Biochemist: The target is a replication initiation protein, with this sequence: MMVNSKEICRTFDIKDPKTLRDIIHGMVMKGYLIGSSRRKGGGYYLIDNDDERAEAISSLESQVRKEQKRINILKNGNLNEFVEIANEVRNGWNQN

The starting nanobody, numbered sequentially along its chain, is: EVQLVESGGGLVQAGGSLRLSCVASGIFSRSIFLAWYRQPPGNERDWVATILFELTKYADSVKGRFTVSRDNAKNTLYLQMNSLEPEDTATYYCWDFQRKIWGQGTLVTVSS

This is the structural model for those sequences.
């Protein structure tokens, strides 16, 4: 069962959903099994079974994969390819 | 089915202390959005304290005197009541926000 983020913020006088997210993150790092969901405007739930555990982990794993891909692009990208884009911008400005 | 059972009520003199318990029967261990309410004789049920994970909030009338807590190992919600006043006389109920169920209540009487 999910508790809506706006309801939590209102109940506990938390400024906004971003502040709540930071608080929840701290709890998870202490060992609280708290899952999150964007469904129904977003919220949190206590992970109570293996299906909820798998769902919460899968969402986090997907986010990690996306961030790892971003890191790999920045680490391994060809600096010369980006220079061509920058040169096109400068050339357009100079011809103005 | 999940049922909530309060205990620990009784007669206590003003200035005294009392600890209430709310125990869930069944598999209740992951229901963590809980509250204490109280109903003074002849009055409406008033909010006392709420707990979700580590977050707590208290009504102004009890702030600093009452402490809500949870023992996950025992699946028990507590209300520690200190510096009791006659105005704290009420039947105390626990409430589960997720399942929308009340306990049966436990009577606290604070004598002057």
């Amino acid at each position: 069962m999910m508790v809506n983020s706006k309801e939590i913020c209102r109940t506990f006088d938390i400024k906004d959903p971003k502040t709540l997210r930071d608080i929840i993150h701290g709890m998870v790092m202490k060992g609280y099994l708290i899952g999150s969901s964007r469904r129904k405007g977003g919220g949190y739930y206590l992970i109570d079974n293996d299906d909820e555990r798998a769902e919460a982990i899968s969402s986090l794993e997907s986010q990690v994969r996306k961030e790892q891909k971003r890191i790999n692009i920045l680490k391994n990208g060809n600096l010369n390819e980006f220079v061509e884009i920058a040169n096109e911008v400068r050339n357009g400005w100079n011809q103005n | 089915e999940v049922q909530l059972v309060e205990s620990g009520g009784g007669l206590v003199q003003a200035g005294g202390s009392l600890r209430l318990s709310c125990v869930a029967s069944g598999i209740f261990s992951r229901s963590i959005f809980l509250a204490w309410y109280r109903q003074p004789p002849g009055n409406e049920r008033d909010w006392v304290a709420t707990i979700l994970f580590e977050l707590t909030k208290y009504a102004d009338s009890v702030k600093g005197r009452f402490t809500v807590s949870r023992d996950n190992a025992k699946n028990t919600l507590y209300l520690q009541m200190n510096s009791l006043e006659p105005e704290d006389t009420a039947t105390y109920y626990c409430w589960d926000f997720q399942r929308k169920i009340w306990g049966q209540g436990t009577l606290v009487t604070v004598s002057s």

Structural biologist: Every structure and outcome here is a computed view of the interface, with nothing measured at the bench.

Biochemist: What happens with leucine in place of Thr50 and arginine in place of Lys57, both in CDR2?

Structural biologist: The prediction is essentially unchanged. Leu50 keeps threonine's contact with target Phe12 and adds Thr11. Arg57, like lysine, lies against Phe12 and hydrogen-bonds to the Thr11 backbone, but the salt bridge to Asp13 goes, and binder Leu55 leaves target Met27. These effects may cancel. The starting design remains the reference, our best so far.

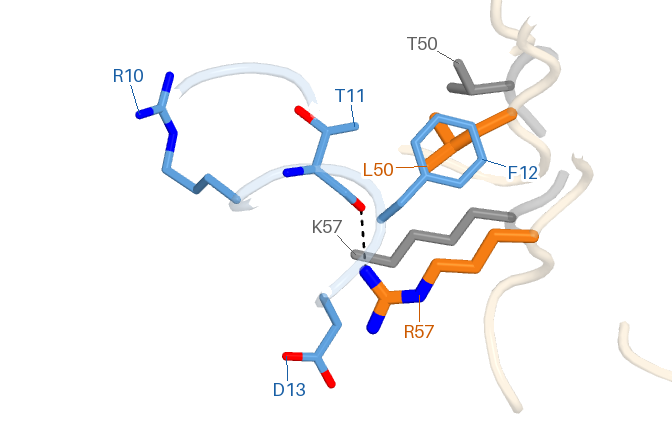
Arginine for Lys57 and leucine for Thr50 near target Thr11, Phe12 and Asp13, with old side chains gray, new ones orange and target residues blue. Dashes in these pictures mark polar contacts in a single prediction; some don't hold up in repeat predictions, and the text doesn't count them.

Biochemist: And in CDR1, leucine in place of Arg30 with tyrosine in place of Ile32?

Structural biologist: Neither a predicted gain nor a loss. Both original residues rest on target Leu46. Tyr32 still does, while Leu30 finds no lasting partner, and binder Leu55 picks up target Ile14. Arginine's contact seems dispensable here.

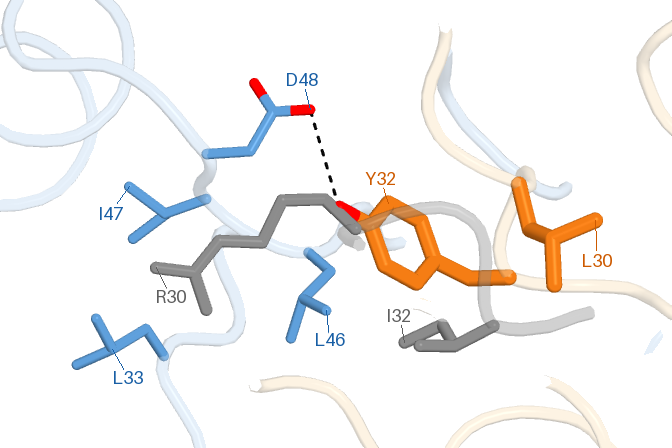
Tyrosine for Ile32 and leucine for Arg30, near target Leu46, Ile47 and Asp48.

Biochemist: What about aspartate in place of Glu54, in CDR2?

Structural biologist: It comes out level with the reference. The shorter acid preserves the salt bridge to target Lys30 and the packing against Met27 and Tyr32, so either length appears to serve. Binder Arg30 trades target Leu46 for a salt bridge with Glu52.

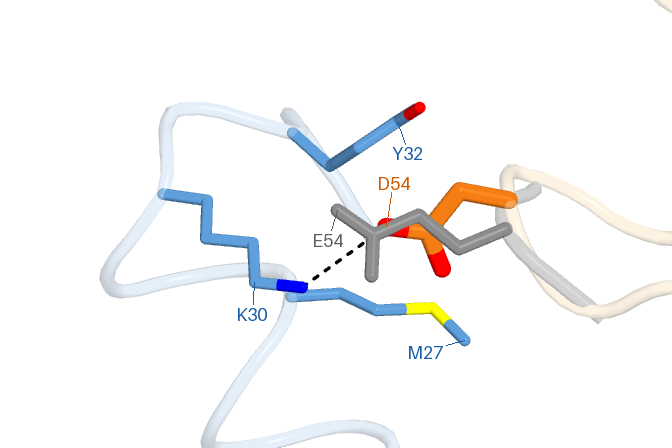
Aspartate for Glu54, beside target Met27, Lys30 and Tyr32.

Biochemist: Suppose we have glutamine in place of Arg30 and, in CDR2, asparagine in place of Thr56.

Structural biologist: No real change is predicted. Gln30 only grazes target Met1, Leu46 and Asp48, where arginine leans on Leu46. Either residue at binder position 56 merely brushes target Phe12, so little is probably at stake.

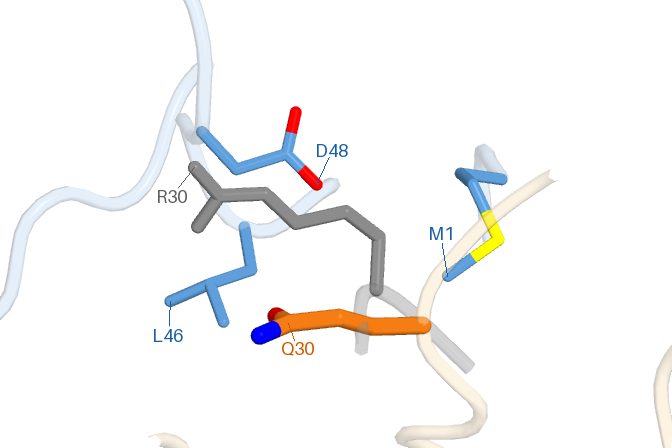
Glutamine for Arg30 near target Met1, Leu46 and Asp48, with the old binder laid onto the new pose.

Biochemist: How does methionine in place of Ile32 fare?

Structural biologist: About as well as the reference. One hydrophobic side chain replaces another against target Leu46, apparently doing the same job.

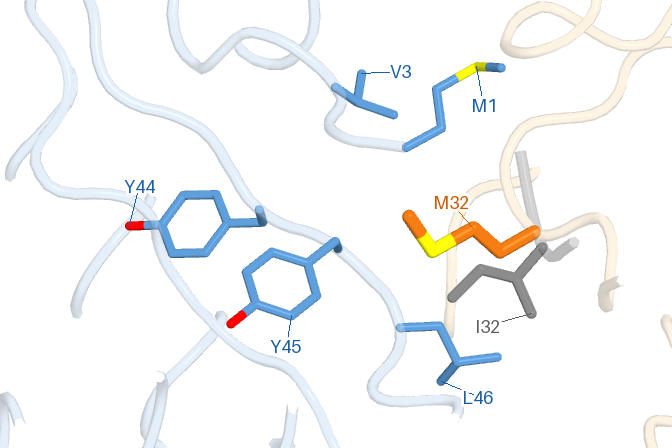
Methionine for Ile32, among target Val3, Tyr44, Tyr45 and Leu46.

Biochemist: And proline in place of Phe28, in CDR1?

Structural biologist: The prediction hardly moves. Phenylalanine has no persistent target contact to give up, and proline only skims target Asp48. The loop seems to accept its restricted backbone.

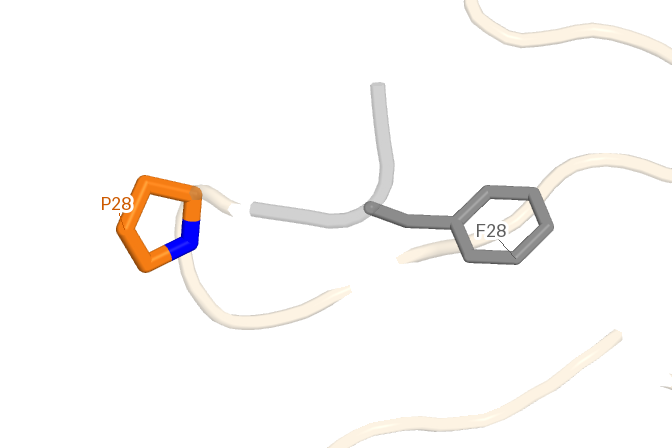
Proline for Phe28, with the old binder laid onto the new pose and no target residue close enough to draw.

Biochemist: What comes of asparagine in place of Ser29, in CDR1, with isoleucine in place of Leu52, in CDR2?

Structural biologist: A predicted loss, so neither is kept. Serine's faint contact with target Leu46 disappears. Ile52 still meets target Ile8 and Phe12, but binder Phe33 and Thr50 both come away from Phe12. Isoleucine branches closer to the backbone and might disturb that cluster, though this variant cannot separate the two mutations.

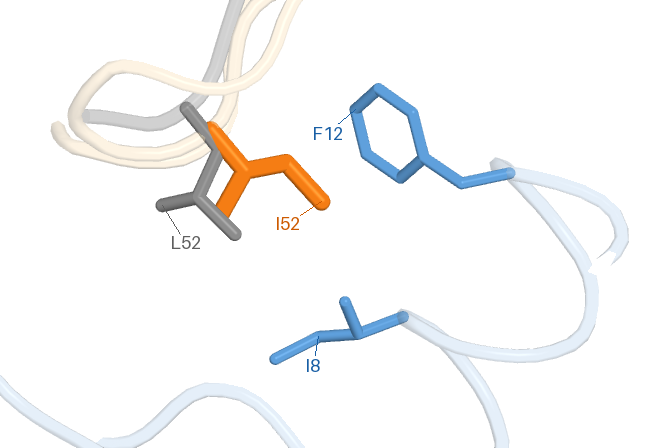
Isoleucine for Leu52, beside target Ile8 and Phe12.

Biochemist: What does isoleucine in place of Phe33 do in CDR1?

Structural biologist: It gives a predicted loss. Phenylalanine covers target Val3, Thr11 and Phe12, whereas the variant has no reliable docked arrangement. A shorter, branched side chain may fail to span that patch, but there are no trustworthy new contacts to check.

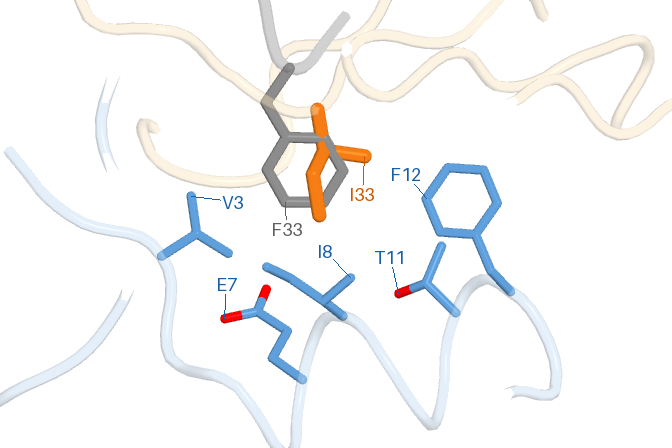
Isoleucine for Phe33, near target Val3, Thr11 and Phe12.

Biochemist: And methionine in place of Phe33?

Structural biologist: That is a predicted gain, and it becomes the reference. Methionine touches the same three target residues, while the rest of CDR1 engages further: Phe28 meets target Asn49, Ser29 forms a backbone hydrogen bond with Asp48, and Ile32 reaches Tyr44. Binder Phe53 does let go of target Ile24. A long, flexible side chain plausibly covers the patch while letting the loop settle.

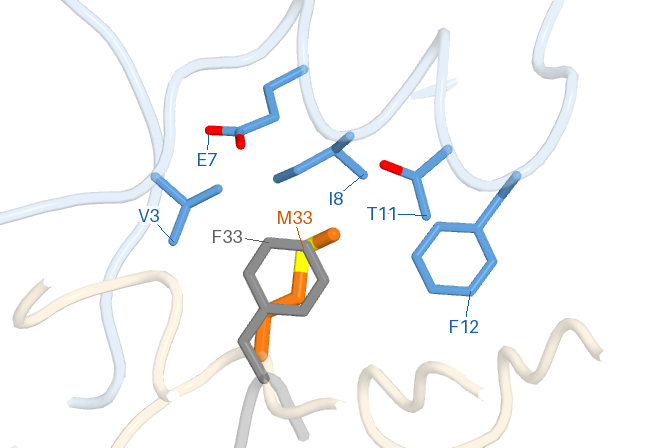
Methionine for Phe33, near target Val3, Thr11 and Phe12.

Biochemist: From there, what about histidine in place of Arg30 and, in CDR2, valine in place of Phe53?

Structural biologist: The prediction holds steady, and so does the reference. His30 stays against target Leu46 and Asp48, without the salt bridge and backbone hydrogen bond that Arg30 now makes to Asp48. The smaller Val53 keeps target Met27 and Tyr32 but drops Ile34 and Leu46. Binder Phe28 and Ser29 lose their new contacts, while Glu54 adds packing on target Tyr32. The contacts don't explain why so much is shed without cost.

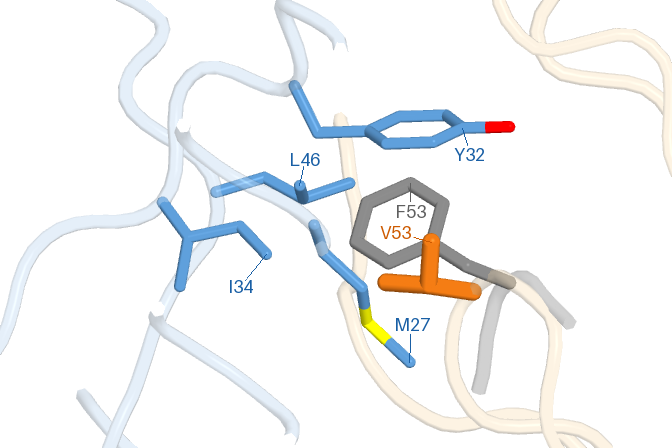
Valine for Phe53, facing target Met27, Tyr32, Ile34 and Leu46.

Biochemist: Take leucine in place of Phe53 together with glutamate in place of Phe97, in CDR3.

Structural biologist: The pair brings a predicted gain, and both join Met33 in the new reference. Leu53 retains the ring's hydrophobic partners, target Met27, Tyr32, Ile34 and Leu46. Phe97 lies against target Val3 and Glu7; Glu97 keeps Val3 but puts like charges close together, which is normally unfavorable. Binder Glu54 gains packing on target Tyr32, while binder Arg30 and Leu52 leave target Leu46 and Met27, respectively. The contacts offer no clear explanation, and neither mutation can be credited alone.

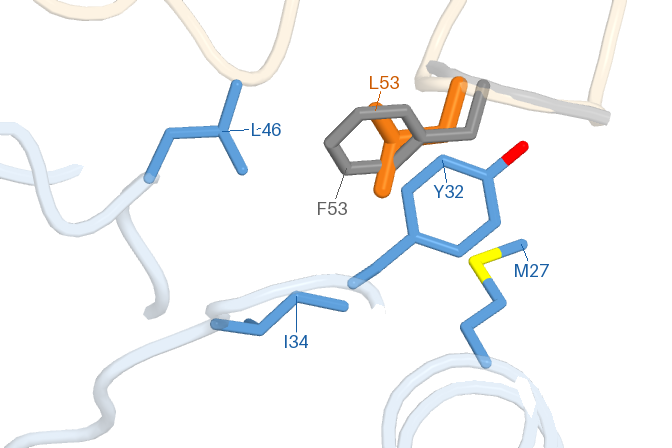
Leucine for Phe53, facing target Met27, Tyr32, Ile34 and Leu46.

Biochemist: How about aspartate in place of Ile32 and, in CDR3, isoleucine in place of Gln98?

Structural biologist: The predicted loss is large. In the reference, Ile32 nestles among target Val3, Tyr44, Tyr45 and Leu46, while Gln98 contacts Met1 and Tyr45 and hydrogen-bonds to the Leu46 backbone. The variant yields no dependable placement. Burying a charge among hydrophobic residues could be responsible, as could removing glutamine's hydrogen-bonding amide.

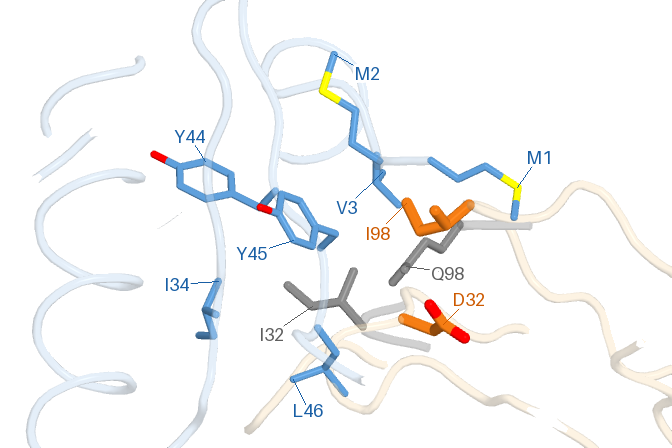
Aspartate for Ile32 and isoleucine for Gln98 near target Met1, Val3, Tyr45 and Leu46, with the variant laid onto the earlier design's pose.

Biochemist: What follows from lysine in place of Glu54?

Structural biologist: The model predicts a loss. Lysine still lies against target Tyr32, but glutamate's hydrogen bond to it and salt bridge to target Lys30 are gone, and binder Leu53 slips off target Leu46. Since aspartate is tolerated in the starting design, negative charge opposite Lys30 is probably what matters.

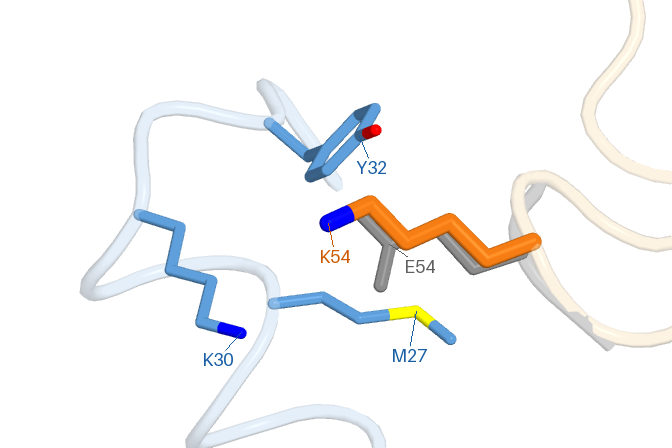
Lysine for Glu54, beside target Met27, Lys30 and Tyr32.

Biochemist: And phenylalanine in place of Ile32?

Structural biologist: This variant shows a predicted loss. The ring keeps isoleucine's partners and adds target Ile34, yet binder Ser29 and Arg30 lose their backbone hydrogen bonds to target Asp48, and Phe28 leaves Asn49. Bulk may displace CDR1 now that it sits closer, which would fit tyrosine being tolerated in the earlier, looser arrangement.

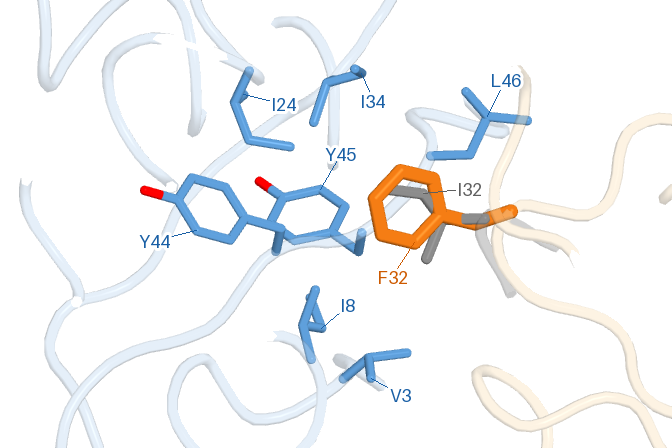
Phenylalanine for Ile32, among target Val3, Ile34, Tyr44, Tyr45 and Leu46.

Biochemist: What about serine in place of Glu54 with isoleucine in place of Leu55, both in CDR2?

Structural biologist: Together they cause a large predicted loss. Serine scarcely reaches target Met27 and Tyr32, forfeiting the salt bridge and hydrogen bond. Ile55 contacts target Phe12 and Met27 as leucine does, and binder Arg30 regains target Leu46. The missing acid is a likely contributor, but isoleucine's shape may also matter.

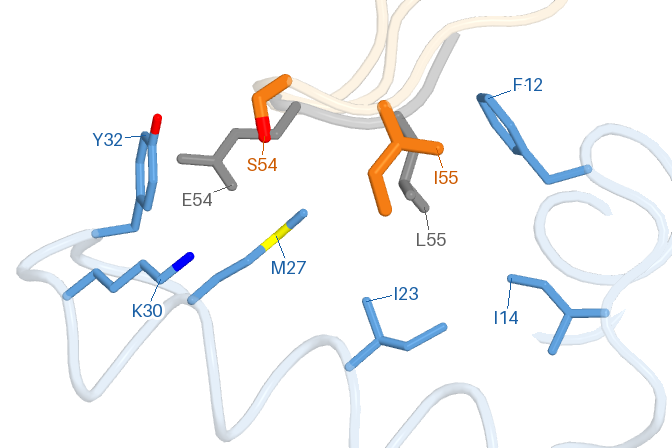
Isoleucine for Leu55 and serine for Glu54, near target Phe12, Met27, Lys30 and Tyr32.

Biochemist: And asparagine in place of Ser29 on its own?

Structural biologist: There is no appreciable predicted change, so the reference stands. The backbone hydrogen bond to target Asp48 survives, and binder Gln98 adds target Val3. This points toward Ile52 as the cause of the earlier paired loss, although the background differs.

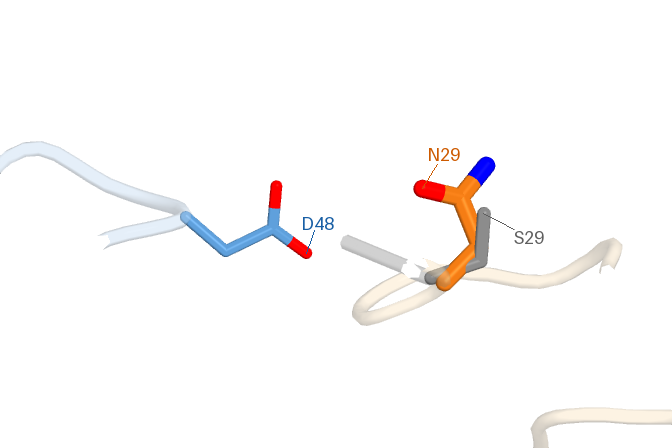
Asparagine for Ser29, beside target Asp48.

Biochemist: Which design is best overall?

Structural biologist: The one carrying Met33, Leu53 and Glu97, a large predicted gain over the start, with a moderately confident interface. Its sequence is: EVQLVESGGGLVQAGGSLRLSCVASGIFSRSIMLAWYRQPPGNERDWVATILLELTKYADSVKGRFTVSRDNAKNTLYLQMNSLEPEDTATYYCWDEQRKIWGQGTLVTVSS

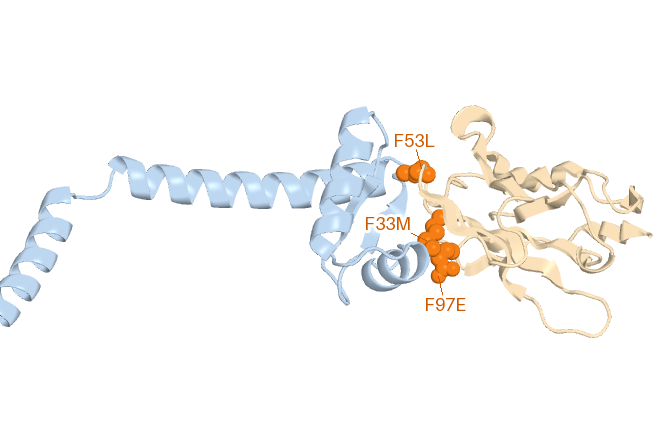
The whole final complex, with the target pale blue, the binder pale orange and side chains that differ from the start as orange spheres.

Biochemist: So what does this target want from a binder?

Structural biologist: The predictions favor hydrophobic side chains of suitable shape, bordered by polar contacts. Binder position 33 does best with flexible methionine over target Val3, Thr11 and Phe12. Position 32 suits a medium-sized hydrophobe against target Tyr44, Tyr45 and Leu46, with CDR1 backbone bonds to Asp48 alongside. Leucines at binder positions 52, 53 and 55 cover the surface from target Ile8 and Phe12 to Met27 and Ile34. Position 54 favors an acid facing target Lys30, and binder Gln98 supplies a hydrogen bond to the target backbone. Glu97 is supported only in combination with Leu53.

The predictions argue against isoleucine at binder position 33, lysine at 54, and phenylalanine at 32 once CDR1 sits close. Aspartate at 32, serine at 54 and isoleucine at 52, 55 or 98 also warrant caution, though each appears only in a paired loss.